Mutating a minibinder against a YhcG N-terminal domain-containing protein

The surface covered by this 94-residue minibinder was largely helical, a patch of aliphatic and aromatic side chains interspersed with polar and charged ones. It belonged to a YhcG N-terminal domain-containing protein from Bacteroidota, and the sequence used may represent just one domain. All structures and binding outcomes here were computed, and none was measured.

Target sequence: MKPHQSKYFDLLNSIGQTIETARQHAFKAVNTALVKANWEIGRHIVEFEQDGQERAEYGSALLSMLSTDLKLRYGKGFGRRNVLDMRRFYLAYPIWQTVSAILSWSHFSKSNEIINLYEHFD

Starting binder sequence: SEKRRWELILPVRLPEYVFKMVLDQLLDMVLFPPDLKGKSKKEKKEIEKQKEAQKKEFFKNVDFEGLEEAKKKGNSKKVKKLIKKIEKKIEKLQ

In silico complex, binder last:
């Protein structure tokens, strides 16, 4: 085994860490956008229901109608259970900043503490 | 002392129904067919059927019970390990 291959492995590790970091960032961005979209759809549904005329007209059929129409226009992912869960999500978290804080938990903790580089591994 | 906060690519700290909803949507983005111009209605239906089967198999292989148990116990290492497994499986679908 060649003694100088340790520098090459260091290069491979550095490149690998760069790729992993970029992939994690990309997935986090997509996941955050999906969480926000689901929350916003839930908000639209609840605000529509809080209009007295709309609640009286559609009642319990609203979610079924939305599921049918959204599936036709935007494809799978709008089954009645998902539409119900989007509504449920907004009702559980009516303030977006609450959700945003949960999503950035590790970043929020860094903002509230002096960052110690020697303690940060996992 | 305080365990280093686990970095979450998936929204695991939100309720399980939210986590499953986002994971389902992420899988649709990864597995959705590209533009299907030129494919018959029968071919499009078969592609969607295969995508649904792949998604069901993926969800069958995710240890949601173990993940929720680890979350409730505050076992951050196990949560991170389970999430990394899910993320690797998503990457391999691309």
């Amino acid at each position: 085994m060649k003694p100088h291959q340790s520098k090459y492995f260091d290069l491979l590790n550095s490149i690998g860490q760069t790729i992993e970091t970029a992939r994690q960032h990309a997935f986090k961005a997509v996941n955050t956008a999906l969480v926000k979209a689901n929350w916003e759809i839930g908000r639209h549904i609840v605000e529509f229901e809080q209009d007295g005329q709309e609640r009286a007209e559609y009642g319990s059929a609203l979610l079924s109608m939305l599921s049918t129409d959204l599936k036709l226009r935007y494809g799978k992912g709008f089954g009645r259970r998902n539409v119900l869960d989007m509504r449920r999500f907004y009702l559980a978290y009516p303030i977006w900043q609450t959700v945003s804080a949960i999503l950035s938990w590790s970043h929020f903790s860094k903002s509230n503490e002096i960052i110690n580089l020697y303690e940060h591994f996992d | 002392s305080e365990k280093r906060r686990w970095e979450l690519i998936l929204p695991v700290r939100l309720p399980e129904y939210v986590f499953k909803m986002v994971l389902d949507q992420l899988l649709d983005m990864v597995l959705f067919p590209p533009d299907l111009k030129g494919k018959s209605k029968k071919e499009k239906k078969e592609i969607e059927k295969q995508k649904e089967a792949q998604k069901k198999e993926f969800f069958k292989n995710v240890d949601f019970e173990g993940l929720e148990e680890a979350k409730k116990k505050g076992n951050s290492k196990k949560v991170k390990k389970l999430i990394k497994k899910i993320e690797k499986k998503i990457e391999k679908l691309q």

In the starting model, the binder's first helix lay against target Phe27, Asn31 and Val35, and its second ran across target Leu34, Asn38, Asp85 and Phe89. Every mutation was made in the binder, and each mutant was compared with the parent, meaning the best design up to that point.

1. Tyrosine 17 to leucine changed a second-helix residue that lay against target Asp85, Arg88 and Phe89. The calculation strongly disfavored it, and the complex could not be modelled with confidence. Leucine is hydrophobic, but it probably could not replace a flat ring spread over both charged and aromatic neighbors.

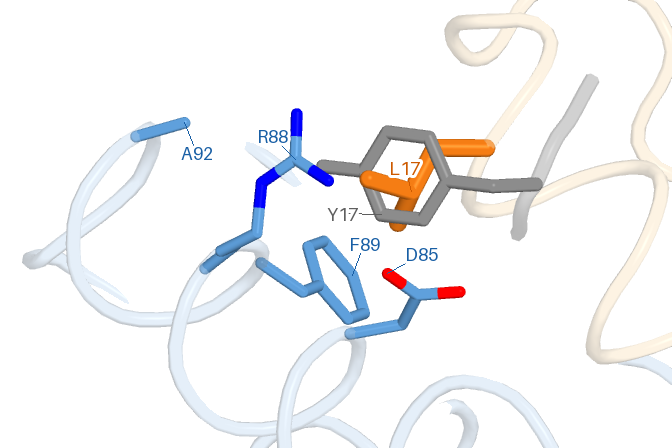
Tyrosine 17 to leucine beside target Asp85, Arg88 and Phe89, with the old side chain gray, the new one orange and target residues blue. Dashes in these pictures mark polar contacts in a single prediction; the text counts only contacts that most of the models share.

2. Isoleucine 9 to glutamate put a charge in the first helix, where the old residue touched target Gln24 and Phe27 and hydrogen-bonded through its backbone to Asn31. The change was predicted to be neutral and was not kept. Glu9 retained the backbone bond and leaned on target Lys28, while binder Leu8 took over Phe27 in a shifted pose, which may have made up for the loss.

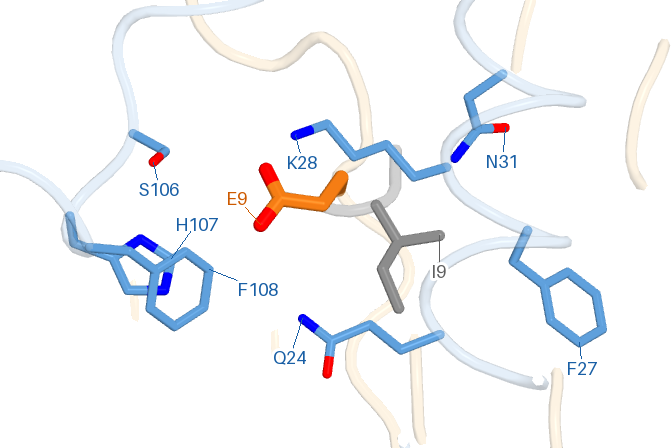
Isoleucine 9 to glutamate, with target Gln24, Phe27, Lys28 and Asn31.

3. This mutant combined isoleucine 9 to valine, leucine 10 to valine, proline 11 to leucine and arginine 13 to glutamate. On the target, Ile9 had met Gln24, Phe27 and Asn31, Leu10 had grazed Asn31, Pro11 had rested on Asn31 and Val35, and Arg13 on Trp105. The set was predicted to be harmful. Val9 moved to target Lys110, Val10 moved to His107 and Leu11 stayed on Asn31, while Glu13 lost Trp105. Rearrangement of the first helix's contacts may have been the cost, but no single mutation could be blamed.

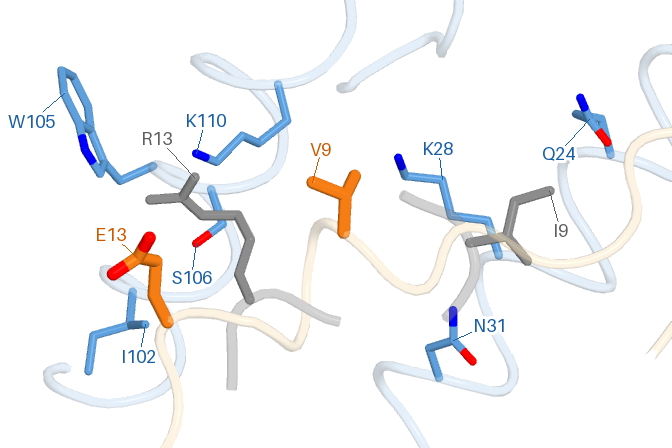
Arginine 13 to glutamate and isoleucine 9 to valine, with target Gln24, Asn31, Trp105 and Lys110.

4. Tyrosine 17 to serine exchanged the ring on target Asp85, Arg88 and Phe89 for a small hydroxyl-bearing side chain. It was predicted to be highly deleterious. The pose shifted, and Ser17 reached only Asp85. Taken with the leucine mutant, this suggested that neither a hydroxyl nor hydrophobic bulk was enough without the broad aromatic face.

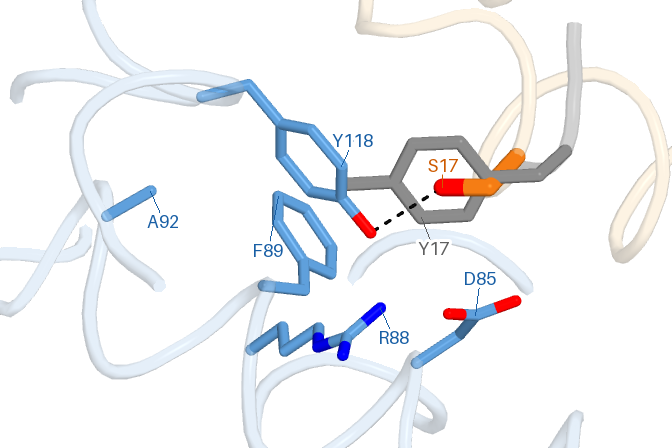
Tyrosine 17 to serine, with target Asp85, Arg88 and Phe89.

5. Leucine 14 to tyrosine was combined with glutamine 25 to lysine, lysine 77 to serine and glutamate 91 to arginine. Leu14 had nestled among target Val35, Val99 and Ile102, and Gln25 had touched Leu34 and hydrogen-bonded to Asn38. Lys77 had only brushed target Asp122, and Glu91 had sat near the like-charged Glu20. The calculation heavily disfavored the combination, leaving no reliable arrangement of the complex. Crowding at position 14 or a lost amide bond at 25 were plausible causes, though neither was tested alone.

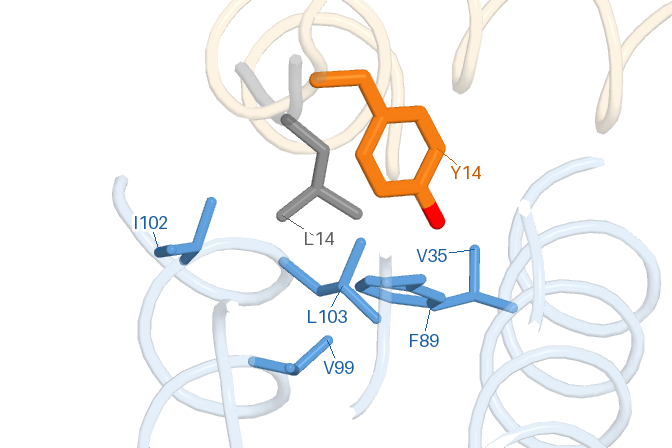
Leucine 14 to tyrosine, with the mutant laid onto the parent's pose near target Val35, Val99 and Ile102.

6. Arginine 5 to asparagine altered a residue in the N-terminal loop that had no persistent contact with the target. It was predicted to be harmless, and the parent was retained. The pose moved, but Asn5 merely skimmed target Ser106, so this side chain seemed to contribute little.

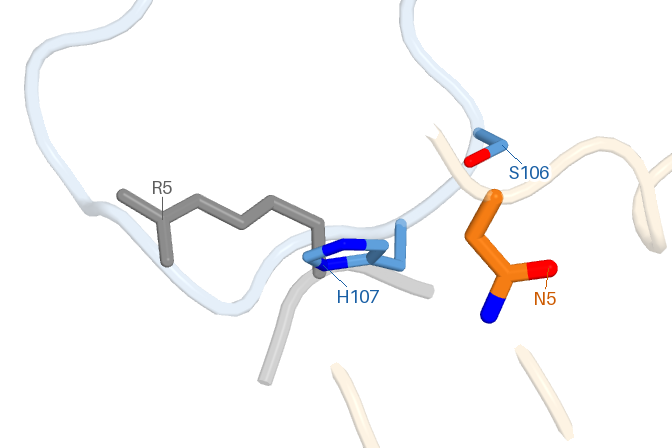
Arginine 5 to asparagine near target Ser106 and His107, with the old binder laid onto the new pose.

7. Glutamate 2 to phenylalanine placed a ring at another loop position with no regular target partner. The prediction was essentially unchanged, and the mutation was dropped. Despite a shift in pose, Phe2 found no partner either, and a ring with nothing to bury against would be expected to add little.

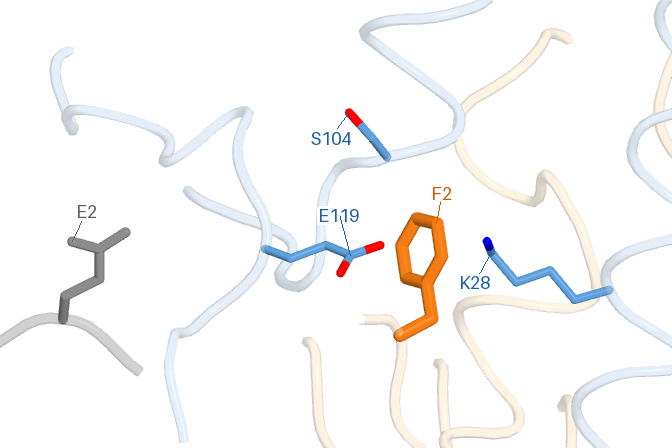
Glutamate 2 to phenylalanine, with target Lys28, Ser104 and Glu119 and the old binder laid onto the new pose.

8. Methionine 29 to valine shortened a second-helix side chain that reached target Val30 and Leu34. The calculation disfavored it. Val29 held on to neither, presumably because a short, branched side chain could not span the distance that methionine did.

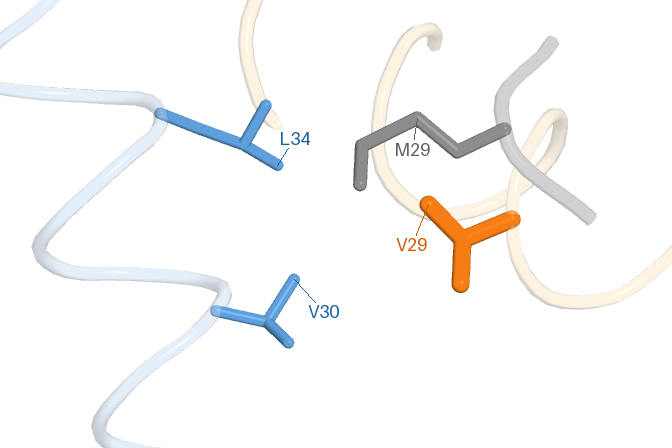
Methionine 29 to valine, with target Val30 and Leu34.

9. Arginine 5 to valine, isoleucine 9 to alanine, valine 18 to tryptophan and glutamate 91 to tryptophan came together. Arg5 had been free of the target, Ile9 had contacted Gln24, Phe27 and Asn31, Val18 had sat against Phe89, and Glu91 had been near Glu20. The mutant was predicted to be very harmful, and its placement on the target was uncertain. Since positions 5 and 9 had tolerated other changes, an oversized tryptophan at 18 was a reasonable suspect, though an unproven one.

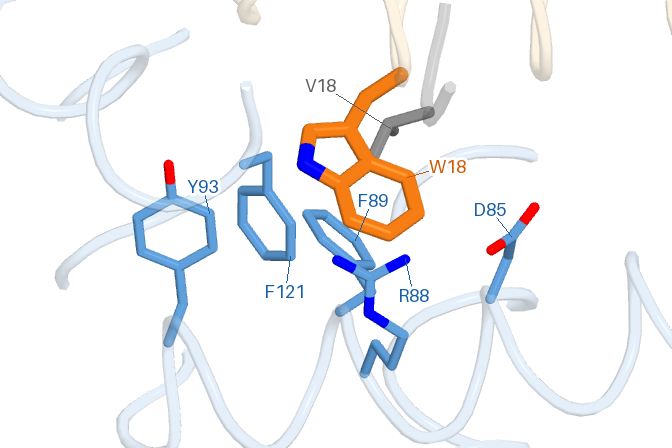
Valine 18 to tryptophan, with target Asp85, Arg88, Phe89 and Tyr93.

10. Lysine 80 to histidine changed a fifth-helix residue in glancing contact with target Asp122. This was predicted to be neutral and was not carried forward. His80 made no lasting contact, which suggested that the lysine's proximity to the aspartate had been worth little.

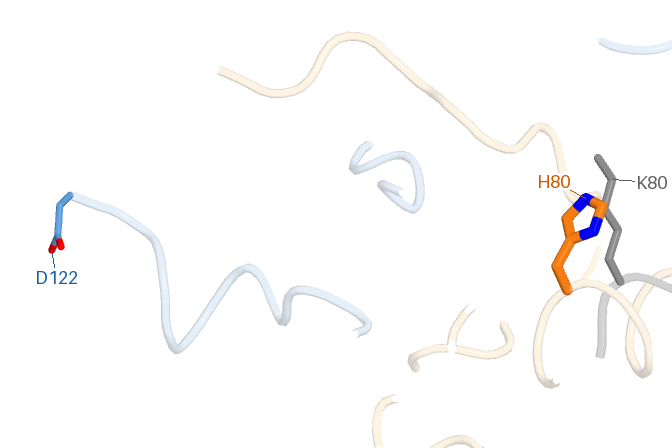
Lysine 80 to histidine, with target Asp122.

11. Lysine 3 to tyrosine, leucine 10 to proline, proline 11 to leucine and valine 12 to alanine altered the N-terminal loop and first helix. Lys3 and Val12 had lacked stable contacts, Leu10 had grazed target Asn31, and Pro11 had lain on Asn31 and Val35. The calculation favored this mutant, and it became the parent. Pro10 settled on target Leu103 and Leu11 on Asn31, while Tyr3 and Ala12 only brushed Gln24 and Phe108, respectively. Binder Ile9 gave up its Phe27 contact and Asn31 bond, but the backbones of binder Trp6 and Glu7 now bonded to Asn31, and binder Leu26 met target Leu34. Moving the proline by one position may have reseated the whole segment, although no mutation was isolated.

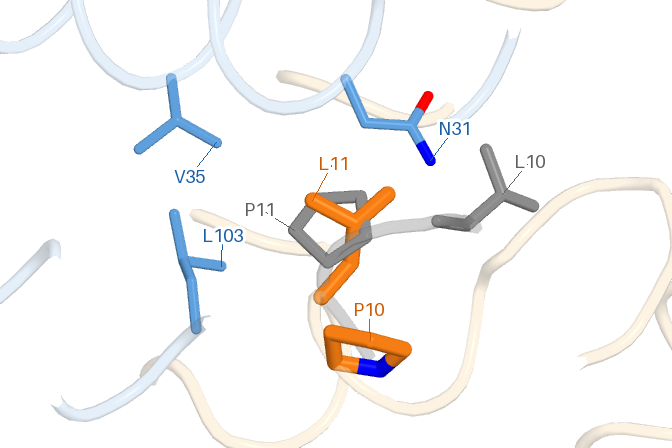
Proline 11 to leucine and leucine 10 to proline, with target Asn31, Val35 and Leu103.

12. Leucine 11 to serine put a small polar residue where the new leucine touched target Asn31. It was predicted to be harmless, with no real gain, so leucine stayed. Ser11 hydrogen-bonded to Asn31 through both side chain and backbone, while binder Glu7 lost its bond to that residue. One way of engaging the asparagine had apparently been traded for another.

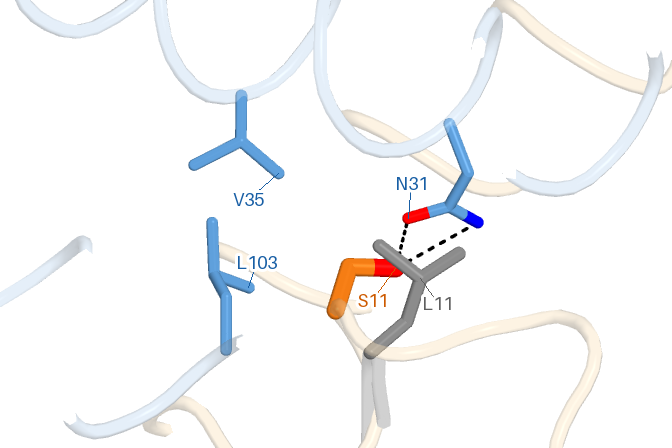
Leucine 11 to serine, with target Asn31, Val35 and Leu103.

13. Proline 15 to leucine changed the loop between the first two helices, where the proline rested on target Tyr93. The calculation strongly disfavored it and gave no trustworthy pose. Proline packs well against aromatic rings and restricts the backbone, so it may have both covered Tyr93 and shaped this turn.

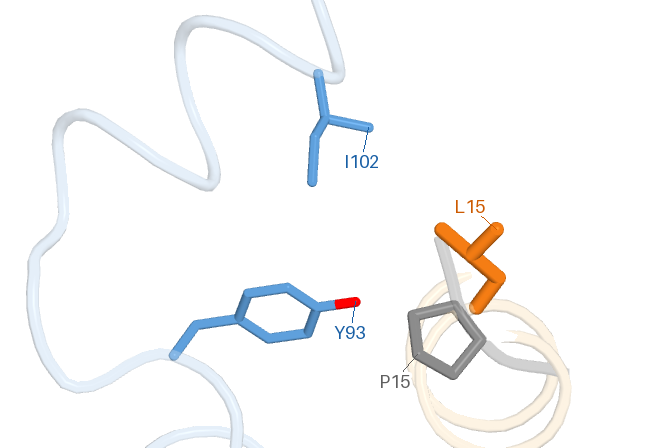
Proline 15 to leucine, with the mutant laid onto the parent's pose near target Tyr93 and Ile102.

14. Proline 15 to leucine was next combined with tryptophan 6 to isoleucine, arginine 13 to valine and glutamate 48 to aspartate. Pro15 had covered target Tyr93, Trp6 had touched Phe27 and bonded to Asn31, and Glu48 had skimmed Lys76. Arg13 had lain along target Ile102, Trp105, Ser106 and Phe108, hydrogen-bonding to the backbone of Leu103 and Trp105. The set was predicted to be severely deleterious. Ile6 kept Phe27 but lost the Asn31 bond, Val13 touched only Ile102 and Ile114, and Asp48 still skimmed Lys76. Leu15 did reach Tyr93, hinting that proline offered more than contact. Its replacement alone might have explained the result, though the lost hydrogen bonds could have added to it.

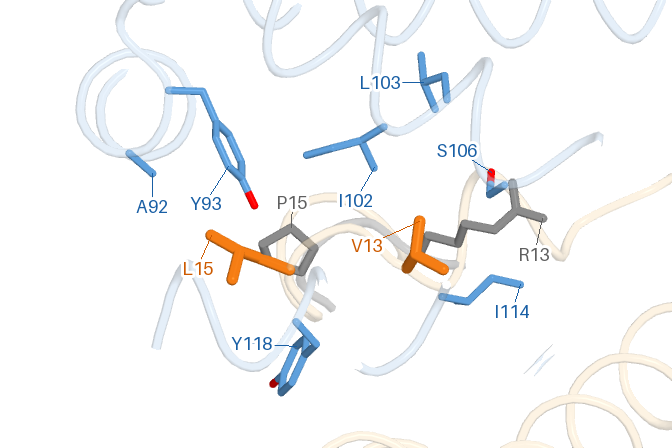
Arginine 13 to valine and proline 15 to leucine, with target Tyr93, Ile102, Leu103 and Ile114.

15. Methionine 21 to serine trimmed a second-helix residue lying among target Asn38, Asp85 and Met86. It was predicted to be harmful. Ser21 gained a hydrogen bond to Asn38 but lost the other contacts, and the bond apparently did not repay the lost packing.

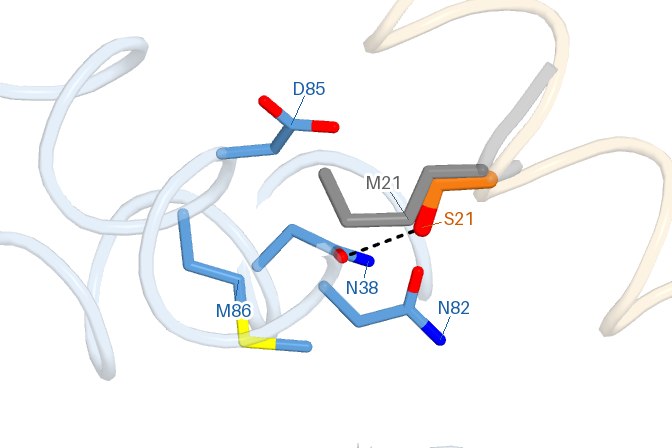
Methionine 21 to serine, with target Asn38, Asn82, Asp85 and Met86.

16. Valine 79 to isoleucine added a carbon to a fifth-helix residue that touched target Phe108. The change was predicted to be beneficial and was kept. Ile79 met the same ring, so no new partner explained the gain, but the larger side chain may have fitted more snugly.

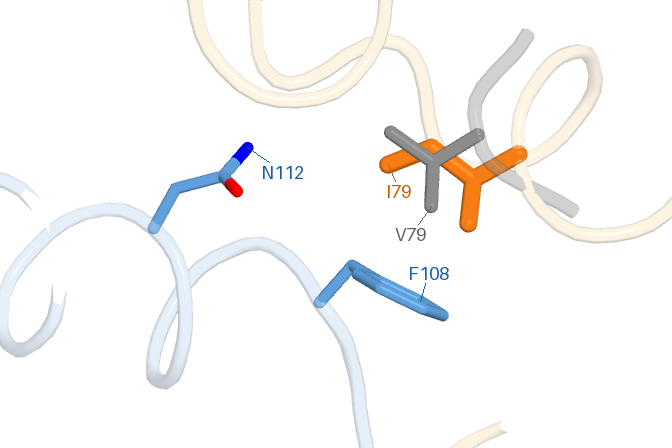
Valine 79 to isoleucine, with target Phe108 and Asn112.

Mutant 16 was the best design, carrying Tyr3, Pro10, Leu11, Ala12 and Ile79. The calculation favored it over the start by a wide margin and modelled its interface with confidence.

Final binder sequence: SEYRRWELIPLARLPEYVFKMVLDQLLDMVLFPPDLKGKSKKEKKEIEKQKEAQKKEFFKNVDFEGLEEAKKKGNSKKIKKLIKKIEKKIEKLQ

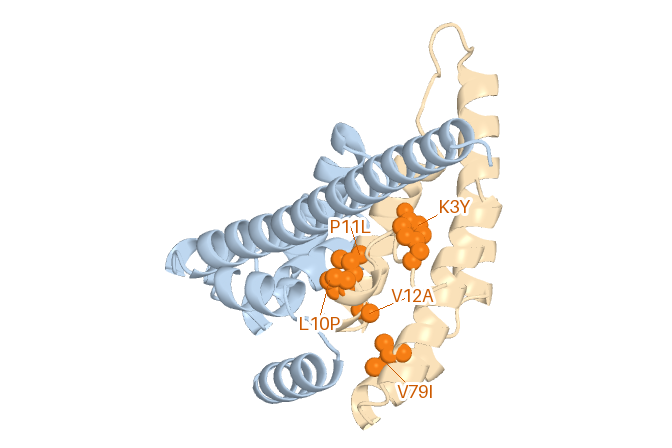
The final complex, with the target pale blue, the binder pale orange and side chains that differ from the start as orange spheres.

Against this target, the predictions favored a binder with Tyr17 spread over target Asp85, Arg88 and Phe89, and Pro15 in the turn against Tyr93. They preferred long, flexible methionines at 21, over target Asn38 and Met86, and at 29, reaching Val30 and Leu34, along with isoleucine over valine at 79 against Phe108. The reworked N-terminal segment was favored as a unit, with Pro10 on target Leu103 and backbone bonds to Asn31. Binder Arg13, Leu14, Val18 and Gln25 also sat in the interface, but were changed only within disfavored combinations, so keeping them was prudent without being individually established. Positions 2, 5, 9, 11 and 80 each tolerated a substitution without predicted benefit. The changes to avoid, by these calculations, were removing the ring at 17, replacing the proline at 15 and shortening either methionine, even in exchange for a new hydrogen bond.